Student: What surface does this antibody cover on its target, an ABM domain-containing protein from Gammaproteobacteria? Here are the sequences.

Target: MIIVKGSFPIKEDEQPDALALVQALASASRGERGCLAYEVYLQADAPRVIMVWQQWSNLDALEIHFGSEHVGAFLDAIPDMIDGDVTSARFDVSSMDGDPIVEEVGEIVPMVLADNIILH

Starting Fv: VH: EVQLLESGGGLVQPGGSLRLSCAASGFPNFFYAISWVRQAPGKGLEWVSTIQNWFGLTYDAESVKGRFTISRDNSKNTLYLQMNSLRAEDTAVYYCAKDPFFFFRPSYRGKDAPWGQGTLVTVSS VL: QSALTQPRSVSGSPGQSVTISCTGTRSDVGDDDYVSWYQQHPGKAPKVIIYDTDKRASGVPDRFSGSKSGNTASLTISGLQAEDEADYYCSAAGDSQLLFGGGTKVTVL

Co-folded model of the target and the binder:
């Protein structure tokens, strides 16, 4: 499992547009095979800093993600909105506490479960 | 503007190891890929290895796969090429260069794609 | 053999035009792919002159132009000058790899 954390300090007048771009990237990325989590945060003490937290099943999934159209659109637009140092970190993780489990033995097994189960 | 400076070249015996450094300045590394490209004496350019800084994705030429490892230290704004199991055919000037092919996206700005001056690696018994 | 094919040399007189071809596979140089061109003078580092197939790098004179048709990219130097005498390399991104042509020596007669 791979975790990627990124932090984007955004120009003061670009913050709403940048947040919309990052949320669009997150929404599209969650639909990808091997994307386990894609979450967007604002830094509490500096809300112009957008943080992205990503979890990927393996490097192949991350390579496919990097090659996607939605990442391309993001990387095309975001550099002009940056005001400060962009940081990123990648963590190669051998184990993870807590589920949701990376389901490699079945898809979303409980979600496909019985036709008679209603999820709210 | 953007500047790249290689260091760490030298004379080494076959089977030896060497680590090259590429110091970068004047750009945020996260929106670029950096490549190592080598040139043997009197020969053309040969791609060696690339790192995409945002995701830490790495790509190696088949001729060096398993022997060379590209890595980064963003706190020092520096990239490394760890070269192990060196062979005579690895003798070359090694350049680091900003990769104008940021995963083939036409909108990425490749107009400032600098190369370093190069560092000589000689593998000789 | 290089994955991208360039002629070994081309020559022209001052003021003339020369064209360097760079031919690859459809997957490397086809419609959805981009080509870069590098100039290297003797004893110097390479310098990008064309990126994104047809865009000039910063400070590159407009006598340098790039184009692509089918699986062949072309670098054209119009109004050839003595300082254009150098080695020229094309480059393209292949599947998880960066490709270079074998290089073309441009001679100014």
């Amino acid at each position: 499992m791979i975790i990627v954390k990124g932090s984007f300090p955004i120009k003061e007048d670009e913050q709403p547009d940048a947040l919309a771009l990052v949320q669009a990237l997150a929404s599209a990325s969650r639909g990808e095979r091997g994307c386990l989590a894609y979450e967007v945060y604002l830094q509490a003490d500096a809300p112009r800093v957008i943080m992205v937290w990503q979890q990927w099943s393996n490097l192949d999934a991350l390579e496919i993600h990097f090659g996607s159209e939605h990442v391309g659109a993001f990387l095309d637009a975001i550099p002009d909105m940056i005001d400060g140092d962009v940081t990123s970190a990648r963590f190669d993780v051998s184990s993870m506490d807590g589920d949701p489990i990376v389901e490699e033995v079945g898809e979303i097994v409980p979600m496909v479960l019985a036709d008679n189960i209603i999820l709210h | 503007e953007v500047q790249l400076l290689e260091s760490g070249g030298g004379l080494v015996q076959p089977g030896g190891s060497l680590r090259l450094s590429c110091a970068a300045s004047g750009f945020p590394n996260f929106f670029y890929a950096i490549s190592w490209v080598r040139q043997a004496p009197g020969k053309g350019l040969e791609w060696v290895s690339t790192i995409q800084n945002w995701f830490g994705l790495t790509y190696d030429a088949e001729s060096v796969k398993g022997r060379f490892t590209i890595s980064r230290d963003n706190s020092k704004n520096t990239l490394y090429l760890q070269m192990n199991s060196l062979r005579a055919e690895d003798t070359a000037v090694y350049y680091c260069a900003k990769d104008p092919f940021f995963f083939f996206r036409p909108s990425y700005r490749g107009k400032d794609a600098p190369w370093g001056q190069g560092t000589l690696v000689t593998v000789s018994s | 053999q290089s994955a991208l094919t360039q002629p070994r040399s081309v020559s022209g007189s001052p003021g003339q035009s020369v064209t360097i071809s760079c031919t690859g596979t459809r997957s490397d140089v086809g419609d959805d792919d981009y080509v870069s061109w590098y100039q290297q003078h003797p004893g110097k580092a390479p310098k990008v002159i064309i990126y994104d197939t047809d865009k000039r790098a910063s400070g590159v004179p407009d006598r340098f132009s790039g184009s692509k048709s089918g699986n062949t990219a072309s670098l054209t130097i119009s109004g050839l000058q003595a300082e254009d005498e150098a080695d020229y390399y094309c480059s393209a991104a292949g599947d998880s790899q960066l490709l270079f042509g074998g290089g073309t020596k441009v001679t100014v007669l």

Tutor: It covers a largely hydrophobic patch where helices meet strands, including target L62, F66, L75, I78 and V86, with polar residues such as E63 and R90 alongside. Numbering is sequential along each chain. All structures and binding effects here are computed, not measured.

Student: What does heavy F31E + heavy Q52M do?

Tutor: Predicted affinity falls sharply. Heavy F31 lies against target L75, I78, P79, I82 and V86, and heavy Q52 against target F66. The mutant cannot be placed reliably. Burying a charge among oily residues is probably costly, though the two replacements cannot be judged separately.

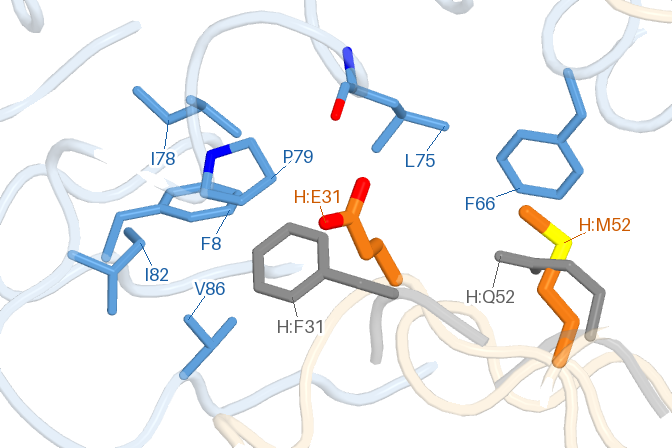
Heavy F31E + heavy Q52M near target F66, L75, I78 and V86, with old side chains gray, new ones orange and target residues blue. Dashes in these pictures mark polar contacts in a single prediction; the description keeps to bonds found in a majority of the models.

Student: And heavy F31L + heavy F103M?

Tutor: It ranks worse than the start. Leucine keeps heavy 31 hydrophobic but smaller, while methionine replaces a ring that only grazes target F66 and G67. With the mutant's pose uncertain, contacts cannot say which matters.

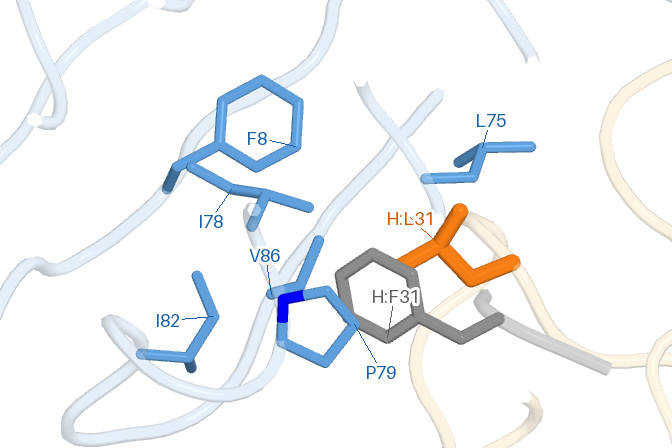
Heavy F31L with target L75, I78, P79 and V86.

Student: How about heavy F31V + heavy S107I?

Tutor: This is predicted to be very harmful, and no dependable pose emerges. Valine may be too short to fill the space of heavy F31, and isoleucine puts a nonpolar group where serine brushes target D76.

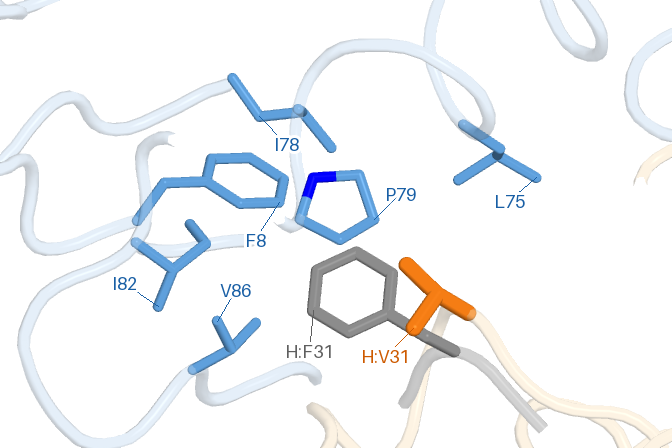
Heavy F31V with target L75, I78, I82 and V86.

Student: What of heavy F30R + heavy F31M + heavy G56N?

Tutor: It is expected to reduce affinity greatly. Heavy F30 rests on target V86 and T87, and the heavy G56 backbone hydrogen-bonds to target R90. Exchanging two rings and a flexible glycine could disturb both packing and loop shape, but the pose is too uncertain to tell.

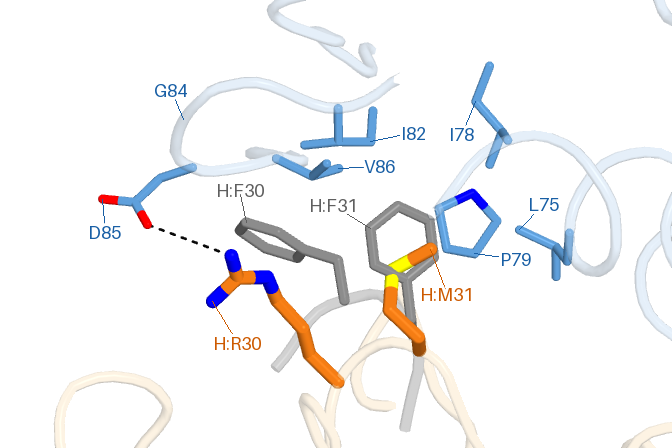
Heavy F31M + heavy F30R with target I78, I82, D85 and V86.

Student: What happens with heavy R105K alone?

Tutor: Predicted affinity falls. The arginine, in CDR-H3, hydrogen-bonds to the backbone of target G67 and S68, whereas lysine finds no lasting partner. The pose shifts, and heavy L57 leaves target F66. Arginine's broad hydrogen-bonding group apparently offers something here that charge alone does not.

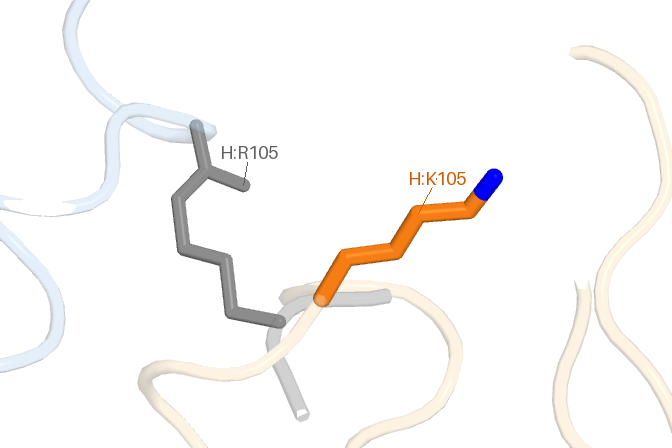
Heavy R105K, with the old binder laid onto the new pose and no target residue close enough to draw.

Student: And heavy W54V + heavy R105Q?

Tutor: The pair is predicted to destabilize the complex severely. Heavy W54 leans on target F8, and its backbone bonds to target S88. Valine is far smaller, and glutamine may not reproduce the arginine's bonds, though there is no reliable pose to check.

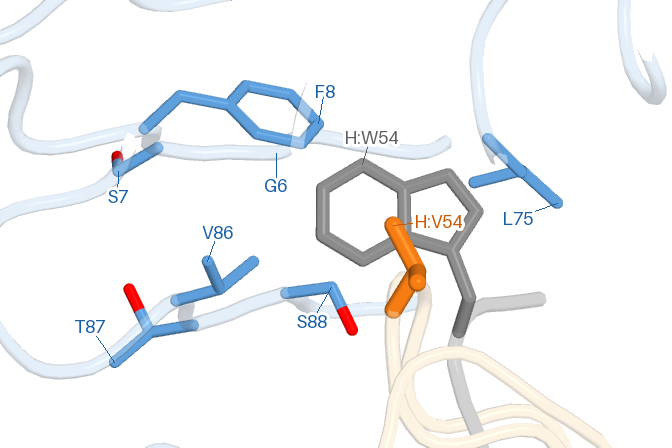
Heavy W54V with target F8, L75, V86 and S88.

Student: What about heavy F30I + heavy W54L?

Tutor: Predicted affinity rises, making this the running best. Heavy I30 keeps target V86 and trades T87 for S88. Heavy L54 meets target L75 instead of F8 and retains the backbone bond to S88. The pose shifts: the heavy F55 backbone now bonds to target R90, and heavy Y59 to target E63. Slimmer hydrophobic side chains may together let the loops settle more snugly.

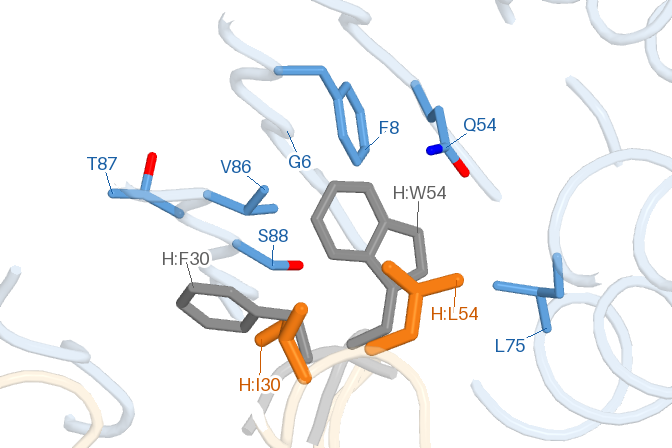
Heavy W54L + heavy F30I with target F8, L75, V86 and S88.

Student: On that background, what does heavy F31N + heavy L54K + heavy Y59G do?

Tutor: It ranks far worse, without a trustworthy pose. Polar groups replace hydrophobic ones that face target L75, and glycine removes the side chain bonding to target E63. Any of these could contribute.

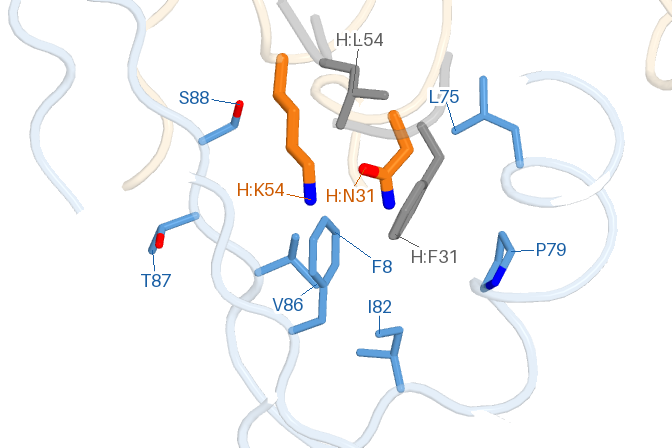
Heavy F31N + heavy L54K with target F8, L75 and V86, the mutant laid onto the earlier design's pose.

Student: And heavy F55Y?

Tutor: It is expected to enhance affinity and becomes the running best. The ring stays against target V4, L62, H65 and F66, but now also reaches target Q54 and hydrogen-bonds to H65. Heavy L57 loses target E63, and heavy R105 loses target F66. The hydroxyl seems to outweigh those losses by finding a polar partner in an otherwise oily pocket.

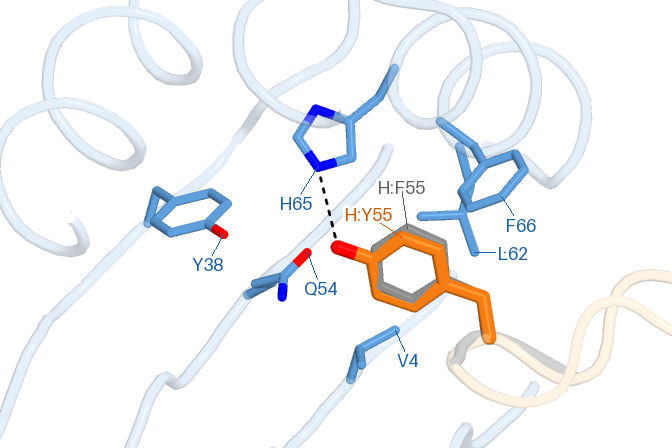
Heavy F55Y with target V4, Q54, L62, H65 and F66.

Student: How does heavy Y32F + heavy L57G + heavy F102G fare?

Tutor: Predicted affinity drops steeply, and the placement becomes doubtful. Heavy Y32 only skims target P79, but heavy L57 and F102 both press on target F66. Glycines there probably uncover that ring and loosen the loops.

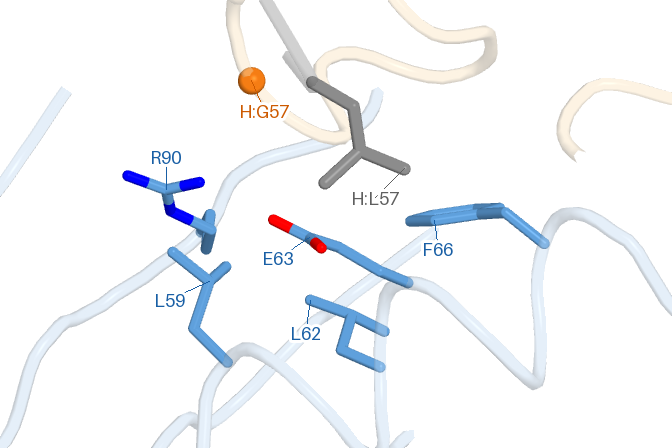
Heavy L57G with target L62, E63 and F66.

Student: What about heavy F31L + heavy N53P?

Tutor: This is predicted to stabilize the complex, so it is the new running best. Heavy N53 has no stable contact, whereas proline nestles against target F66 and L75. Heavy L31 keeps target I78, P79 and V86 but gives up F8 and I82. Heavy Y32 gains target P79, and heavy Y55 bonds to target Q54, although the heavy G56 and Y59 bonds lapse. Since heavy F31L also appears in a mutant that ranks worse, proline's packing and rigidity may drive the gain, but the backgrounds differ too.

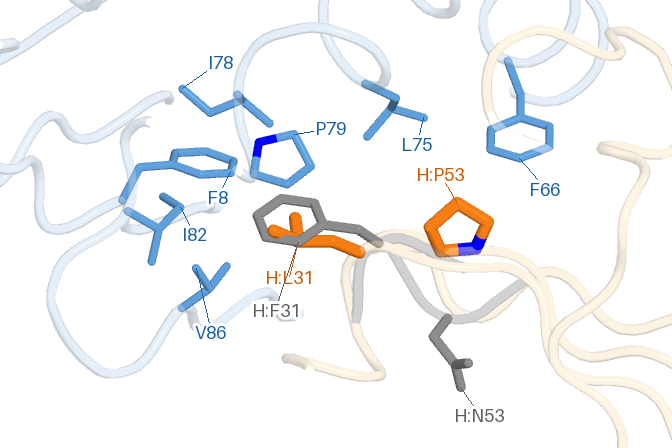
Heavy F31L + heavy N53P with target F66, L75, I78, P79 and V86.

Student: And heavy R105K + heavy S107K + light S96K?

Tutor: It ranks better and takes over as the running best. Light K96 forms a salt bridge with target E63, where serine has no regular partner, and the bonds from heavy G56 to target R90 and heavy Y59 to target E63 return. Heavy 105 loses the salt bridge it has by now made with target E69, and heavy 107 exchanges a hydrogen bond to target D76 for a faint touch. Given that heavy R105K alone is predicted to be harmful earlier, light K96 is the likeliest contributor, though it is never isolated.

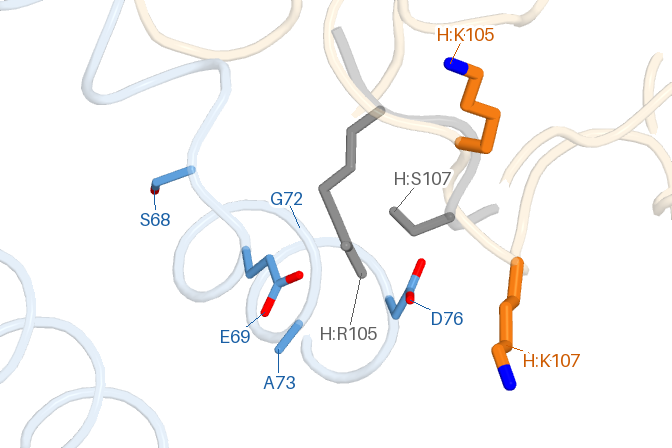
Heavy R105K + heavy S107K with target S68, E69 and D76.

Student: What does heavy F104Y do?

Tutor: It is predicted to be harmless but no help, so the running best stands. Neither ring engages the target consistently, leaving the hydroxyl no partner there. Heavy Y59 loses its packing against target E63, with no evident cost.

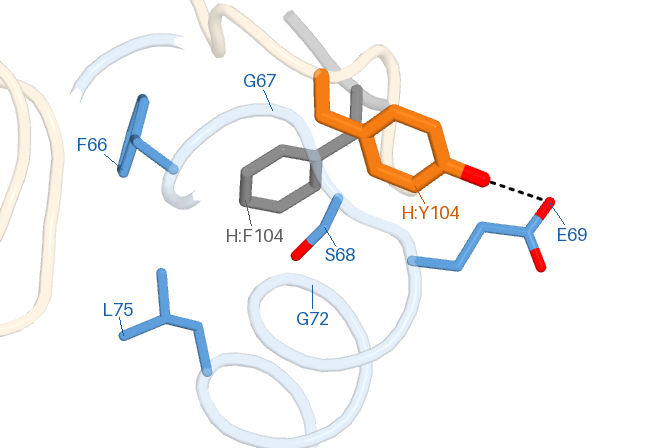
Heavy F104Y with target F66, G67, E69 and L75.

Student: And heavy F104M + heavy K107H + heavy Y108F?

Tutor: Predicted affinity is about unchanged, and the mutant is not kept. Heavy M104 gains contact with target G67, and heavy H107 meets target G72 in place of lysine's slight touch on D76. Heavy 108 stays unengaged. Resting on these glycines may bury too little surface to matter.

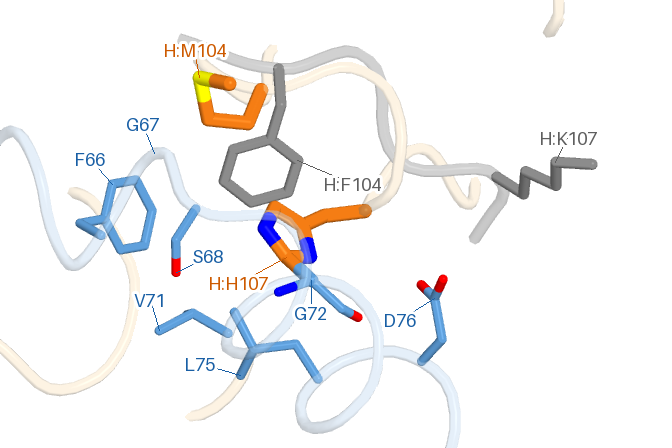
Heavy K107H + heavy F104M with target G67, G72 and D76, the old binder laid onto the new pose.

Student: What about heavy Y108R?

Tutor: It ranks about level with the running best, which stays. Neither side chain holds on to the target, so the added charge seems to go unused. Heavy F103 also slips off target G67.

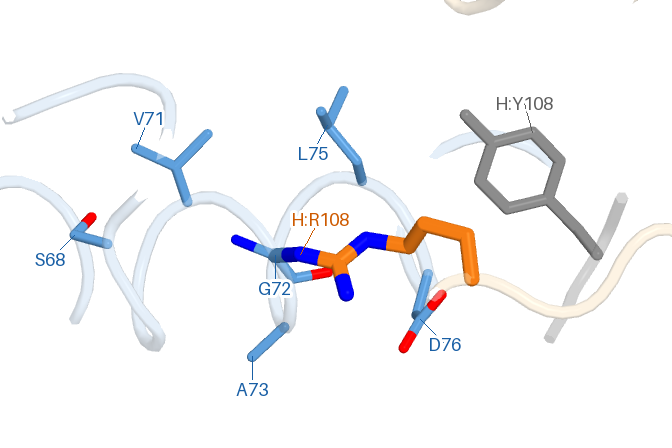
Heavy Y108R with target G72, L75 and D76, the old binder laid onto the new pose.

Student: And heavy F103L + heavy P106S + heavy Y108R?

Tutor: Predicted affinity hardly moves, so these are not carried forward. Leucine loses the contacts of heavy F103 with target F66 and G67, heavy 106 remains free of the target, and heavy R108 just brushes target D76. This stretch of CDR-H3 appears tolerant.

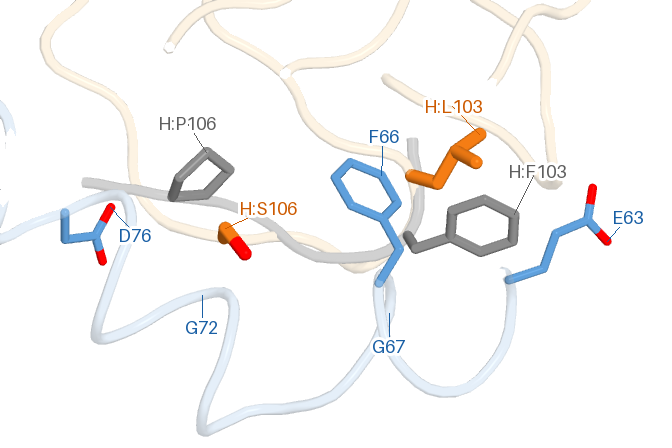
Heavy F103L + heavy P106S with target F66, G67 and D76.

Student: Which design is best overall?

Tutor: The one carrying heavy F30I + F31L + N53P + W54L + F55Y + R105K + S107K and light S96K. It ranks far better than the start, and its interface is predicted with confidence.

Final Fv: VH: EVQLLESGGGLVQPGGSLRLSCAASGFPNILYAISWVRQAPGKGLEWVSTIQPLYGLTYDAESVKGRFTISRDNSKNTLYLQMNSLRAEDTAVYYCAKDPFFFFKPKYRGKDAPWGQGTLVTVSS VL: QSALTQPRSVSGSPGQSVTISCTGTRSDVGDDDYVSWYQQHPGKAPKVIIYDTDKRASGVPDRFSGSKSGNTASLTISGLQAEDEADYYCSAAGDKQLLFGGGTKVTVL

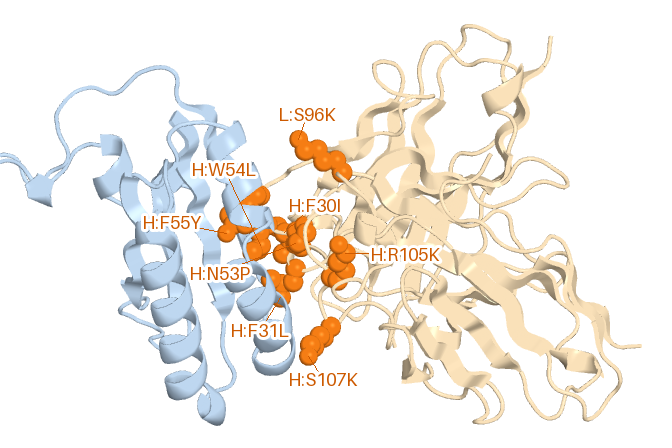
The whole final complex, with the target pale blue, the binder pale orange and side chains that differ from the start as orange spheres.

Student: So what does this target want from a binder?

Tutor: The predictions favor a hydrophobic interface carried by CDR-H1 and CDR-H2. Aliphatic side chains at heavy 30, 31 and 54 and proline at heavy 53 cover target F8, F66, L75, I78, P79 and V86. Tyrosine at heavy 55 has the clearest individual support, combining ring packing with bonds to target H65 and Q54. Around that core, the predictions favor backbone bonds from heavy 54 to 56 to target S88 and R90, with heavy Y59 and light K96 facing target E63.

They disfavor combinations that put polar groups or a short valine at heavy 31 or 54, or strip the side chains from heavy 57 and 102. Losing arginine at heavy 105 appears costly unless other changes compensate, while the replacements tried at heavy 103, 104, 106 and 108 bring no predicted gain.